Nanobody design against an Hpt domain-containing protein

A methionine on one of the target's helices lies at the heart of this site, within reach of all three binding loops (CDRs) of the nanobody. The target is an Hpt domain-containing protein from Micrococcaceae. Every effect on binding described here, like every structure, is predicted by computation rather than measured.

Target sequence: MWGGTKAAPARDVQTLPLVDPAVLQDLEDQLGRSDLATNFAKDYVGLWEQREHRLAVSLADADRDAALESVISLKVSSTMVGARRLAGLAQVLESAVRGGDLSGGLVRELISVQGRATIEELRVQYLQHRV

Starting nanobody: QVQLVESGGGLVQAGGSLRLACIASGRTSSTGAMAWFRQAPGKEREFVAAIFHFGGRTYYGESVKGRFTISRDNAKNTVYLQMNRLKPEDTAVYFCAAIVVVIDPNGGNKPKFFWGQGTQVTVSS

The two are predicted to dock like this:
Amino acid sequence: MWGGTKAAPARDVQTLPLVDPAVLQDLEDQLGRSDLATNFAKDYVGLWEQREHRLAVSLADADRDAALESVISLKVSSTMVGARRLAGLAQVLESAVRGGDLSGGLVRELISVQGRATIEELRVQYLQHRV
Amino acid sequence: QVQLVESGGGLVQAGGSLRLACIASGRTSSTGAMAWFRQAPGKEREFVAAIFHFGGRTYYGESVKGRFTISRDNAKNTVYLQMNRLKPEDTAVYFCAAIVVVIDPNGGNKPKFFWGQGTQVTVSS
């Protein structure tokens, strides 16, 4: 189901990279410190299960305010680490929740599957080579 | 778009304290992090502290750890830097920065840095 925002439709979102490494590189450059970007990415990876659980519970409880808070948190944090596909999926789900659709549907399942893939790619491609 | 306004800078004697504030306005709901940087004359800009919006985690530059505390109020639009036990080497222009998620027409959501104008902190002997 395609939302009515400027965000890409859900099908187009799946063509985005799981992780865009230029995002964390730019964070390193702007902060002047690679250790800060590394620590942020470590925290993102470590919080993934808590975020996914919070989102799932809020949708299951049909709690729109909690679902909005959870999906916006996911969108923003994913954007910060360059998790472009997951951020795009979160934006699609955000639009659905704003429109009153708390079922989640295919997008919720894609967030779960693609989120785990994103965490693995961050771990292997960015974090494995850092202290 | 986000506008950042710093305040609280000034002249203080070594050993003293100052509290800087950074008020964000505009479209702040997509802010991912806020930070303080400083730049002394003739030196590169230096990271001071950051606080991430979701999760509330804080980070500090090594030279200020234990002396400075970054915090955010309930409004989520104001970030503070409490600076204690100030030293002459803390003298700099202090800049607030925000990392905000913006829609890039070509690639979806992307982070962008927004910067304040800076506030002068001068620590005298």
């Amino acid at each position: 189901m395609w939302g009515g925002t400027k965000a890409a439709p859900a099908r187009d979102v799946q063509t985005l990279p799981l992780v865009d490494p230029a995002v964390l590189q730019d964070l390193e450059d702007q902060l002047g410190r690679s250790d800060l970007a590394t620590n942020f990415a470590k925290d993102y990876v470590g919080l993934w299960e808590q975020r996914e659980h919070r989102l799932a519970v809020s949708l299951a409880d049909a709690d729109r305010d909690a679902a909005l808070e959870s999906v916006i948190s996911l969108k923003v944090s994913s954007t910060m680490v360059g998790a472009r596909r997951l951020a795009g999926l979160a934006q699609v789900l955000e639009s659905a929740v704003r429109g009153g659709d708390l079922s989640g549907g295919l997008v919720r399942e894609l967030i779960s599957v693609q989120g785990r893939a994103t965490i693995e790619e961050l771990r292997v491609q960015y974090l494995q080579h850092r202290v | 778009q986000v506008q950042l306004v710093e305040s609280g800078g000034g002249l203080v004697q070594a050993g003293g304290s100052l509290r800087l504030a950074c008020i964000a306005s505009g479209r702040t709901s997509s802010t991912g992090a806020m930070a303080w940087f400083r730049q002394a004359p003739g030196k590169e800009r230096e990271f001071v502290a950051a606080i991430f919006h979701f999760g509330g985690r804080t980070y500090y530059g090594e030279s200020v750890k234990g002396r400075f505390t970054i915090s955010r109020d309930n409004a989520k639009n104001t970030v503070y830097l409490q600076m204690n036990r100030l030293k002459p080497e803390d003298t700099a222009v202090y800049f607030c920065a925000a990392i905000v998620v913006v829609i890039d027409p070509n690639g979806g959501n992307k982070p962008k840095f927004f910067w304040g104008q800076g506030t002068q902190v001068t620590v005298s002997s």

Numbering runs sequentially along each chain, without an antibody scheme. At the start, binder Phe52 and Ile99 meet that methionine, target Met80, while binder Arg57 forms a salt bridge with target Asp43. Each variant edits the incumbent, the best nanobody so far.

1. What does p.Pro111Leu in CDR3 do? Result: Predicted binding is essentially unchanged, and the starting design stays. Proline touches target Val23, whereas leucine also reaches Leu27, Thr79 and Met80. Binder Asn109 gains hydrogen bonds to target Thr79 and Arg84. The wider contact brings no clear benefit, perhaps because the loop gives up proline's rigidity.

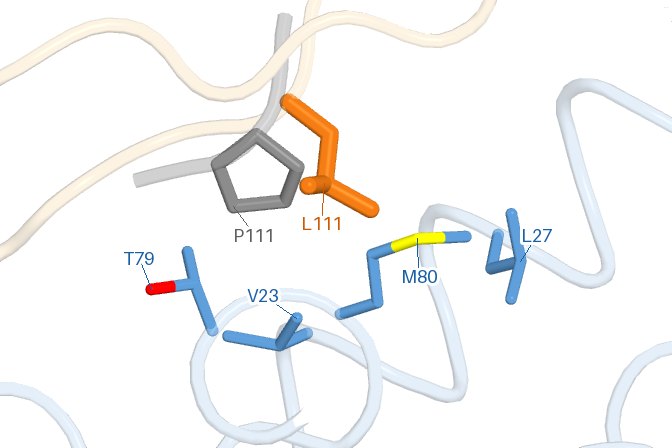
The p.Pro111Leu edit, with the old side chain gray, the new one orange, and target Val23, Leu27, Thr79 and Met80 blue. Each close-up shows one of several predicted models, with close polar atoms joined by dashes; the description keeps to bonds found in a majority of the models.

2. What if p.Pro111Leu comes with p.Thr31Met and p.Ala33Ile in CDR1? Result: The combination is predicted to weaken binding and is dropped. Binder Met31 only grazes target Val76, as threonine does. Binder Ile33 presses against target Met80, which alanine hardly reaches, and binder Leu111 adds Met80 to proline's contact with Val23. Crowding around the methionine is possible, but no single edit can be blamed.

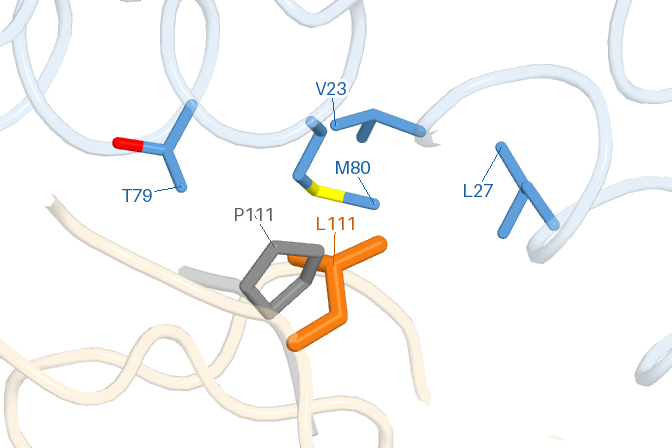
The p.Pro111Leu edit beside target Val23, Leu27, Thr79 and Met80.

3. How does p.Gly32Ser in CDR1 fare? Result: It is predicted to weaken binding greatly, so glycine stays. Binder Gly32 lies just at the edge of contact with target Val76 and Met80, and with serine the nanobody cannot be placed reliably. The position may lack room for a side chain or need a backbone shape that glycine adopts easily.

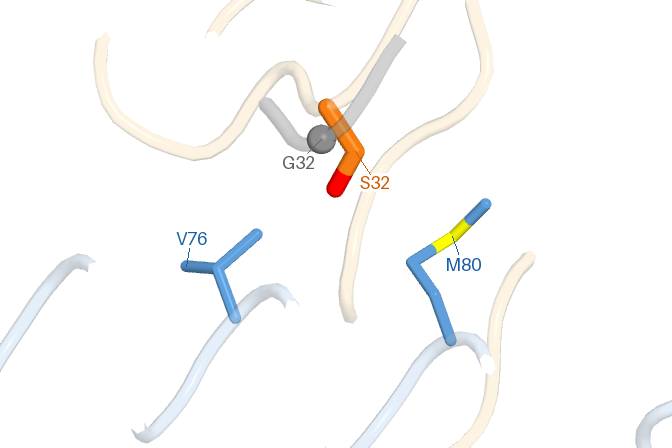
The p.Gly32Ser edit with target Val76 and Met80.

4. What follows from p.Gly32Asp at the same position? Result: Binding is predicted to weaken sharply, and the incumbent stands. Aspartate rests against target Val76, and the nanobody shifts. Binder Tyr59 trades target Leu36 for Phe40 and binder Pro111 gains target Met80, while binder Phe54 and Phe113 lose target Val76 and Gln30, respectively. A charged group probably suits this nonpolar spot poorly.

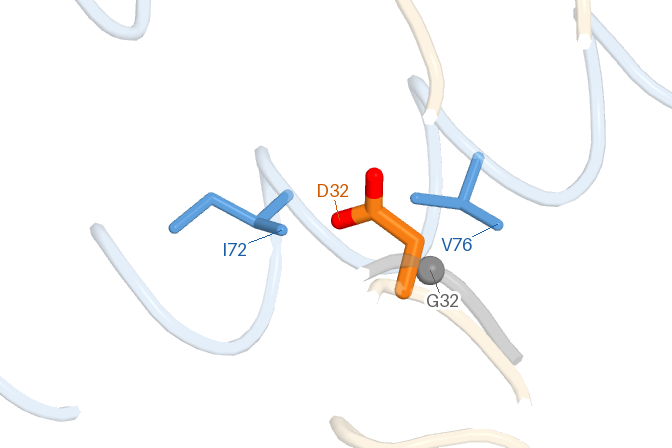
The p.Gly32Asp edit with target Ile72 and Val76, the old binder overlaid on the new pose.

5. How does p.Ile99Leu in CDR3 compare? Result: This swap is predicted to weaken binding and is not kept. Leucine retains isoleucine's contact with target Met80 and adds Leu27, but the pose moves and binder Phe52 loses Met80. The two side chains are equal in size, so isoleucine's branching pattern may seat the nanobody better.

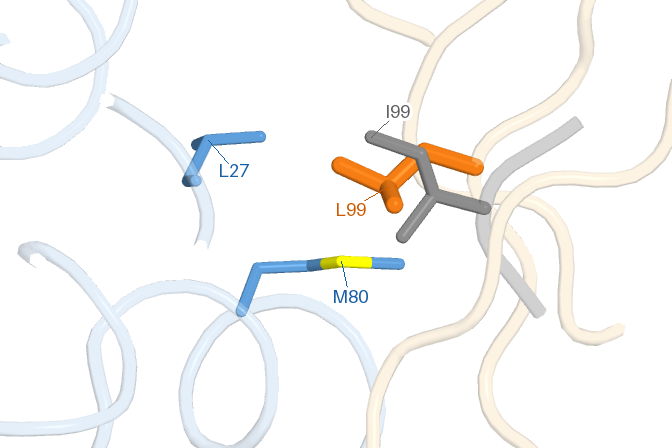
The p.Ile99Leu edit near target Leu27 and Met80.

6. What is the effect of p.Ser30Asn in CDR1? Result: It is predicted to strengthen binding, and this variant becomes the incumbent. Serine only brushes target Val76, whereas asparagine settles against it and hydrogen-bonds to target Lys75. The longer polar side chain plausibly helps by reaching this helix. The gain comes even though binder Phe52 loses target Met80.

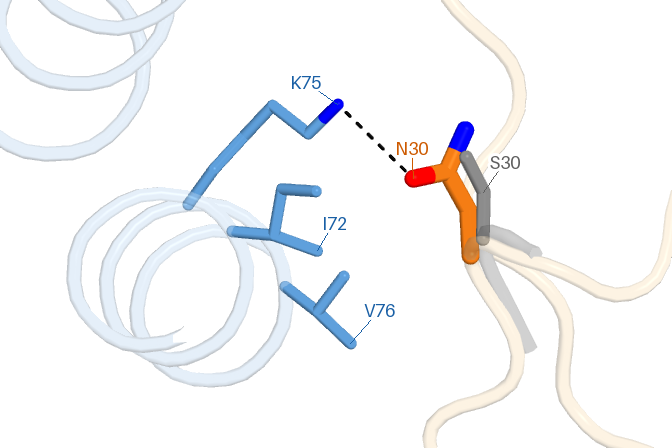
The p.Ser30Asn edit with target Ile72, Lys75 and Val76.

7. What happens with p.Gly32Phe in CDR1 plus p.Val101Trp and p.Gly108Asp in CDR3? Result: Together they are predicted to weaken binding severely, and none is kept. In the incumbent, Val101 lies against target Val76 and Thr79, Gly32 skims target Val76 and Met80, and Gly108 skims target Arg84. The variant has no dependable placement from which to read contacts. Replacing Gly32 is a likely cause, given variants 3 and 4, but the other edits may contribute.

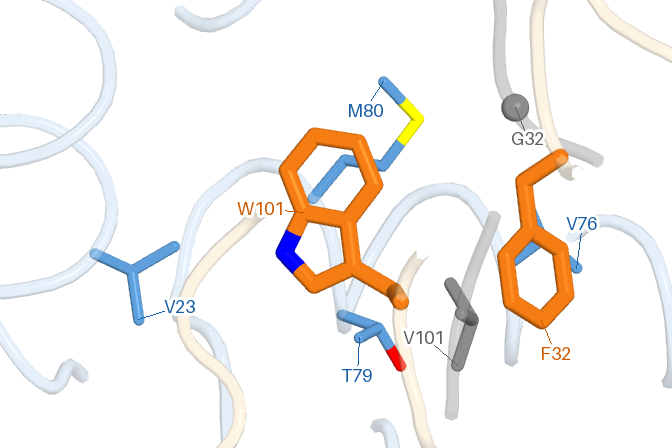
The p.Val101Trp and p.Gly32Phe edits among target Val23, Val76, Thr79 and Met80.

8. How does the design respond to p.Phe113Trp in CDR3? Result: Binding is predicted to strengthen, and the edit is carried forward. Phenylalanine contacts target Leu27, Gln30 and Leu31; tryptophan keeps Leu27 and Gln30. Binder Arg45 gains a hydrogen bond to target Gln30, and binder Phe47 and Phe52 pick up target Leu31 and Met80, respectively. Binder Asn30 loses target Val76, and binder Ile103 loses target Lys75. The larger ring may help by resettling its neighbours.

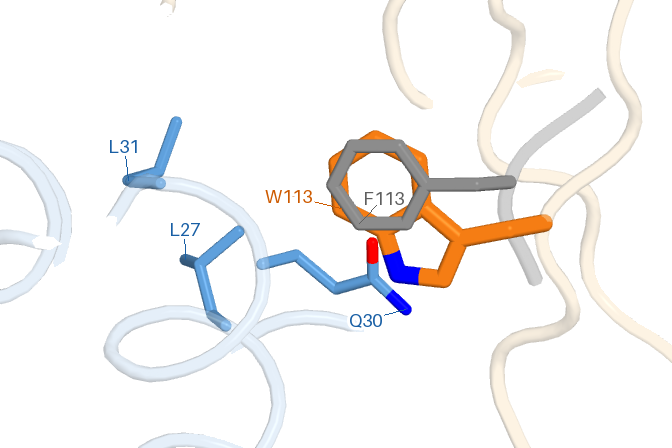
The p.Phe113Trp edit beside target Leu27, Gln30 and Leu31.

9. What comes of p.Lys110Asn in CDR3? Result: Predicted binding holds about level, so lysine remains. Asparagine replaces a positive charge near target Arg84 with a hydrogen bond to it. However, binder Asn109 loses target Ala87 and binder Pro111 loses target Val23, which may cancel the relief from repulsion.

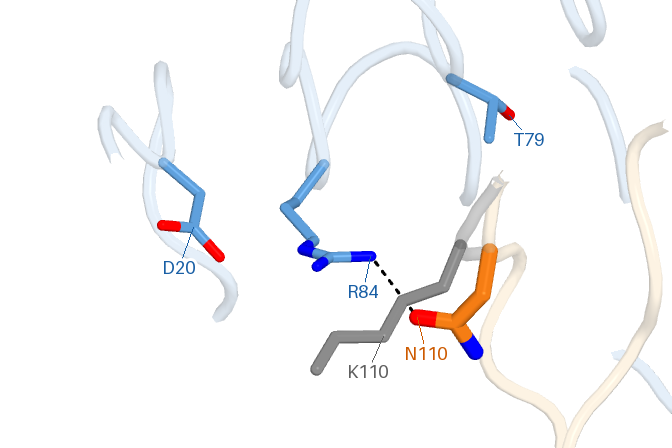
The p.Lys110Asn edit with target Asp20, Thr79 and Arg84.

10. What about p.Arg27Ile in CDR1 with p.Phe52Val and p.Tyr59Met in CDR2? Result: The set is predicted to leave binding much the same and is not adopted. Neither residue at binder position 27 holds a lasting contact. Binder Val52 keeps target Phe40 but loses Met80, binder Met59 keeps target Leu36 but loses Asn39, and binder Ser29 gains target Ile72. The aromatic rings seem replaceable, at least in this combination.

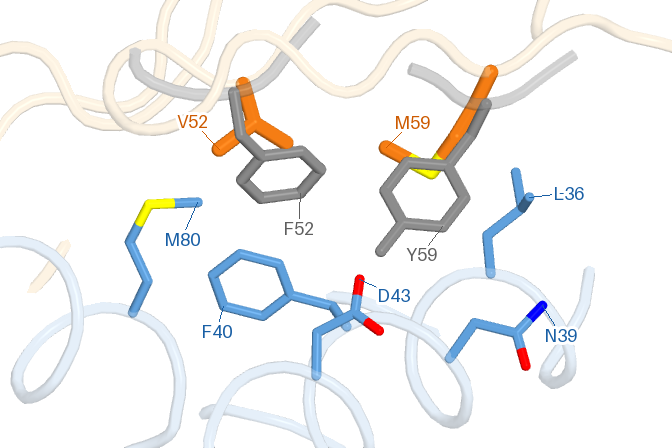
The p.Tyr59Met and p.Phe52Val edits with target Leu36, Asn39, Phe40, Asp43 and Met80.

11. Where does p.Phe54Leu in CDR2 lead? Result: Leucine is predicted to strengthen binding and joins the incumbent. Phenylalanine lies against target Ser73 and Val76, while leucine instead nestles among target Phe40, Asp43, Tyr44, Leu47 and Arg51. Binder Trp113 loses target Leu27. A compact, branched hydrophobic side chain probably fits this partly nonpolar patch better than a flat ring can.

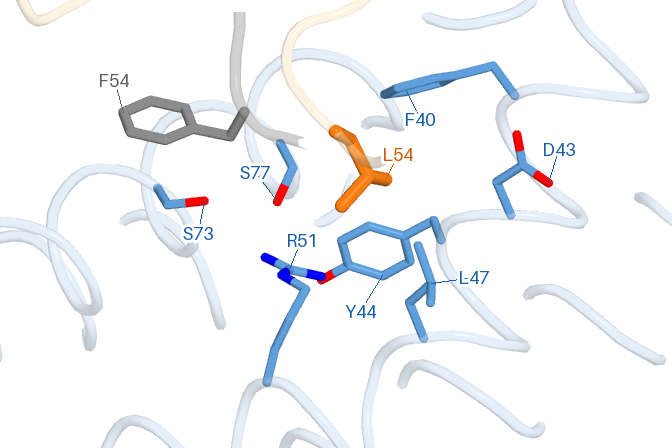
The p.Phe54Leu edit among target Phe40, Asp43, Tyr44, Leu47, Arg51, Ser73 and Ser77.

12. What does p.Asn30Arg in CDR1 do? Result: Little change in binding is predicted, and asparagine stays. Arginine gives up the hydrogen bond to target Lys75 and puts a like charge near it, so the contacts do not explain the tie. That bond appears dispensable, and a reach longer than serine's may matter more.

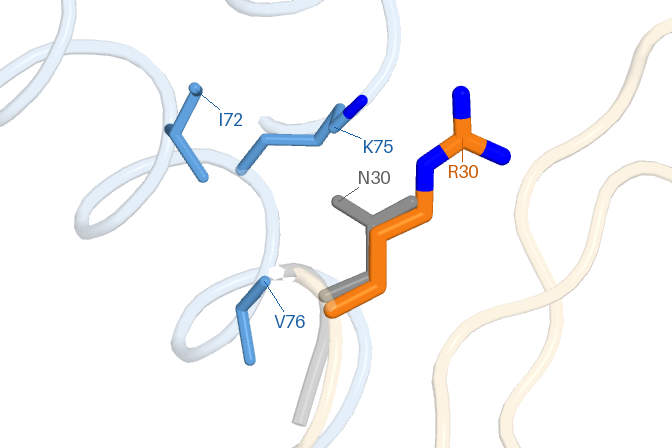
The p.Asn30Arg edit near target Ile72, Lys75 and Val76.

13. How does p.Asn106Ser in CDR3 fare? Result: It is predicted to leave binding about where it is, and the incumbent stands. Neither side chain engages the target consistently, which probably explains why exchanging these small polar residues matters little.

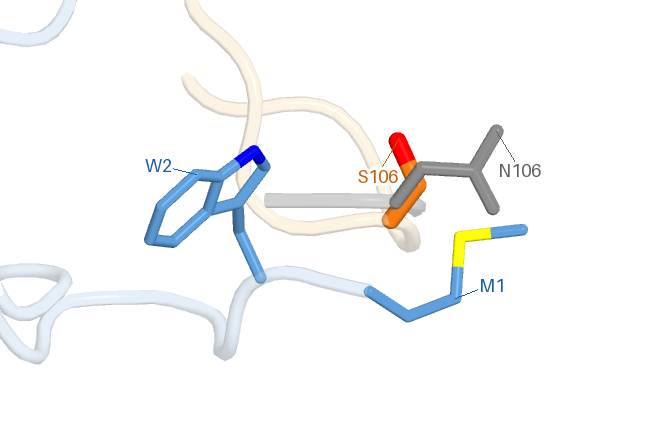
The p.Asn106Ser edit with target Met1 and Trp2.

14. What does p.Gly32Asp do in the present incumbent? Result: It is again predicted to weaken binding greatly and is discarded. Aspartate presses on target Val76 and Met80, which glycine only skims, and binder Asn30 and Asn109 lose target Lys75. Binder Phe37 gains target Leu31, binder Phe47 gains target Arg33, and binder Tyr59 hydrogen-bonds to target Asp43, without making up the loss. As with serine, limited room or backbone strain may be responsible.

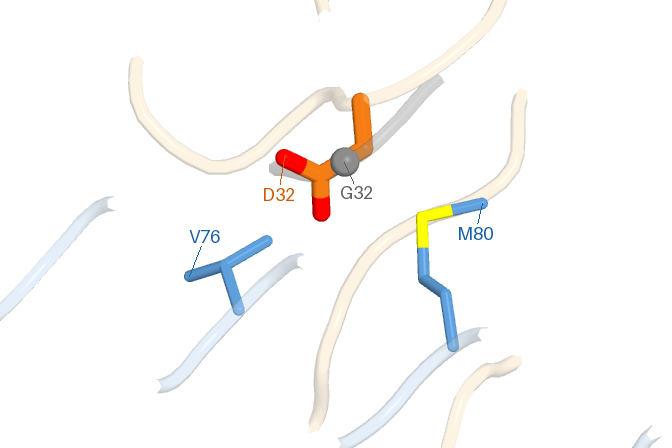
The p.Gly32Asp edit beside target Val76 and Met80.

15. What is the joint effect of p.Thr31Ile in CDR1, p.Gly55Asn in CDR2 and p.Gly108Asn in CDR3? Result: They are predicted to strengthen binding, and all are kept. Binder Ile31 grazes target Val76, as threonine does. Binder Gly55 scarcely reaches target Leu47, whereas Asn55 hydrogen-bonds to target Asp43. Binder Asn108 brushes target Leu16 and Arg84, where glycine has no stable contact, and binder Asn109 gains a hydrogen bond to the backbone of target Ala87. The new bonds plausibly help, but no edit is tested alone.

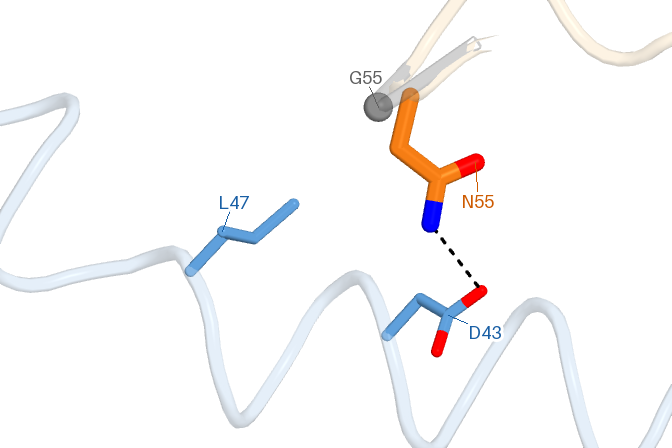
The p.Gly55Asn edit with target Asp43 and Leu47.

Variant 15 is the best overall, carrying p.Ser30Asn, p.Thr31Ile, p.Phe54Leu, p.Gly55Asn, p.Gly108Asn and p.Phe113Trp. It is predicted to bind far more strongly than the starting design, and its interface is modelled with confidence.

Final nanobody: QVQLVESGGGLVQAGGSLRLACIASGRTSNIGAMAWFRQAPGKEREFVAAIFHLNGRTYYGESVKGRFTISRDNAKNTVYLQMNRLKPEDTAVYFCAAIVVVIDPNGNNKPKWFWGQGTQVTVSS

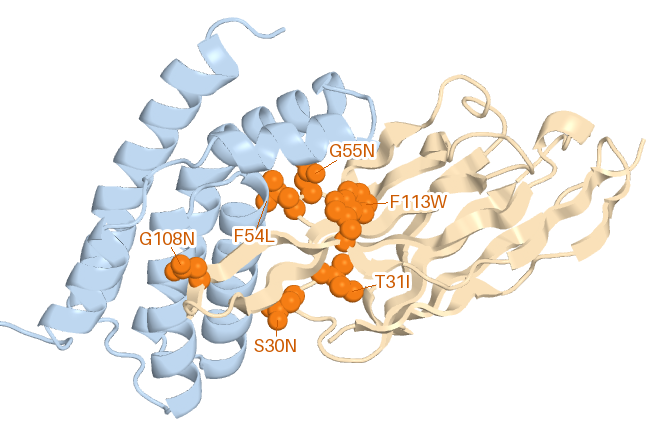
The final complex, with the target pale blue, the binder pale orange and side chains that differ from the start as orange spheres.

The predictions favor a hydrophobic centre with well-matched shapes: binder Ile99 on target Met80, binder Val101 on target Val76 and Thr79, and binder Leu54 beside target Phe40, Tyr44 and Leu47. Binder Phe52 spans target Phe40 and Met80, though its ring seems less critical. Tryptophan is preferred at binder position 113, against target Gln30, while framework Phe47 covers target Leu31 and Leu36.

Around that centre, they favor polar partners: binder Asn30 by target Lys75, binder Asn55 and Arg57 at target Asp43, and binder Asn109 at target Ala87 and Gln91. They disfavor leucine at binder position 99 and, above all, replacing binder Gly32. Extra contacts alone do not ensure stronger predicted binding.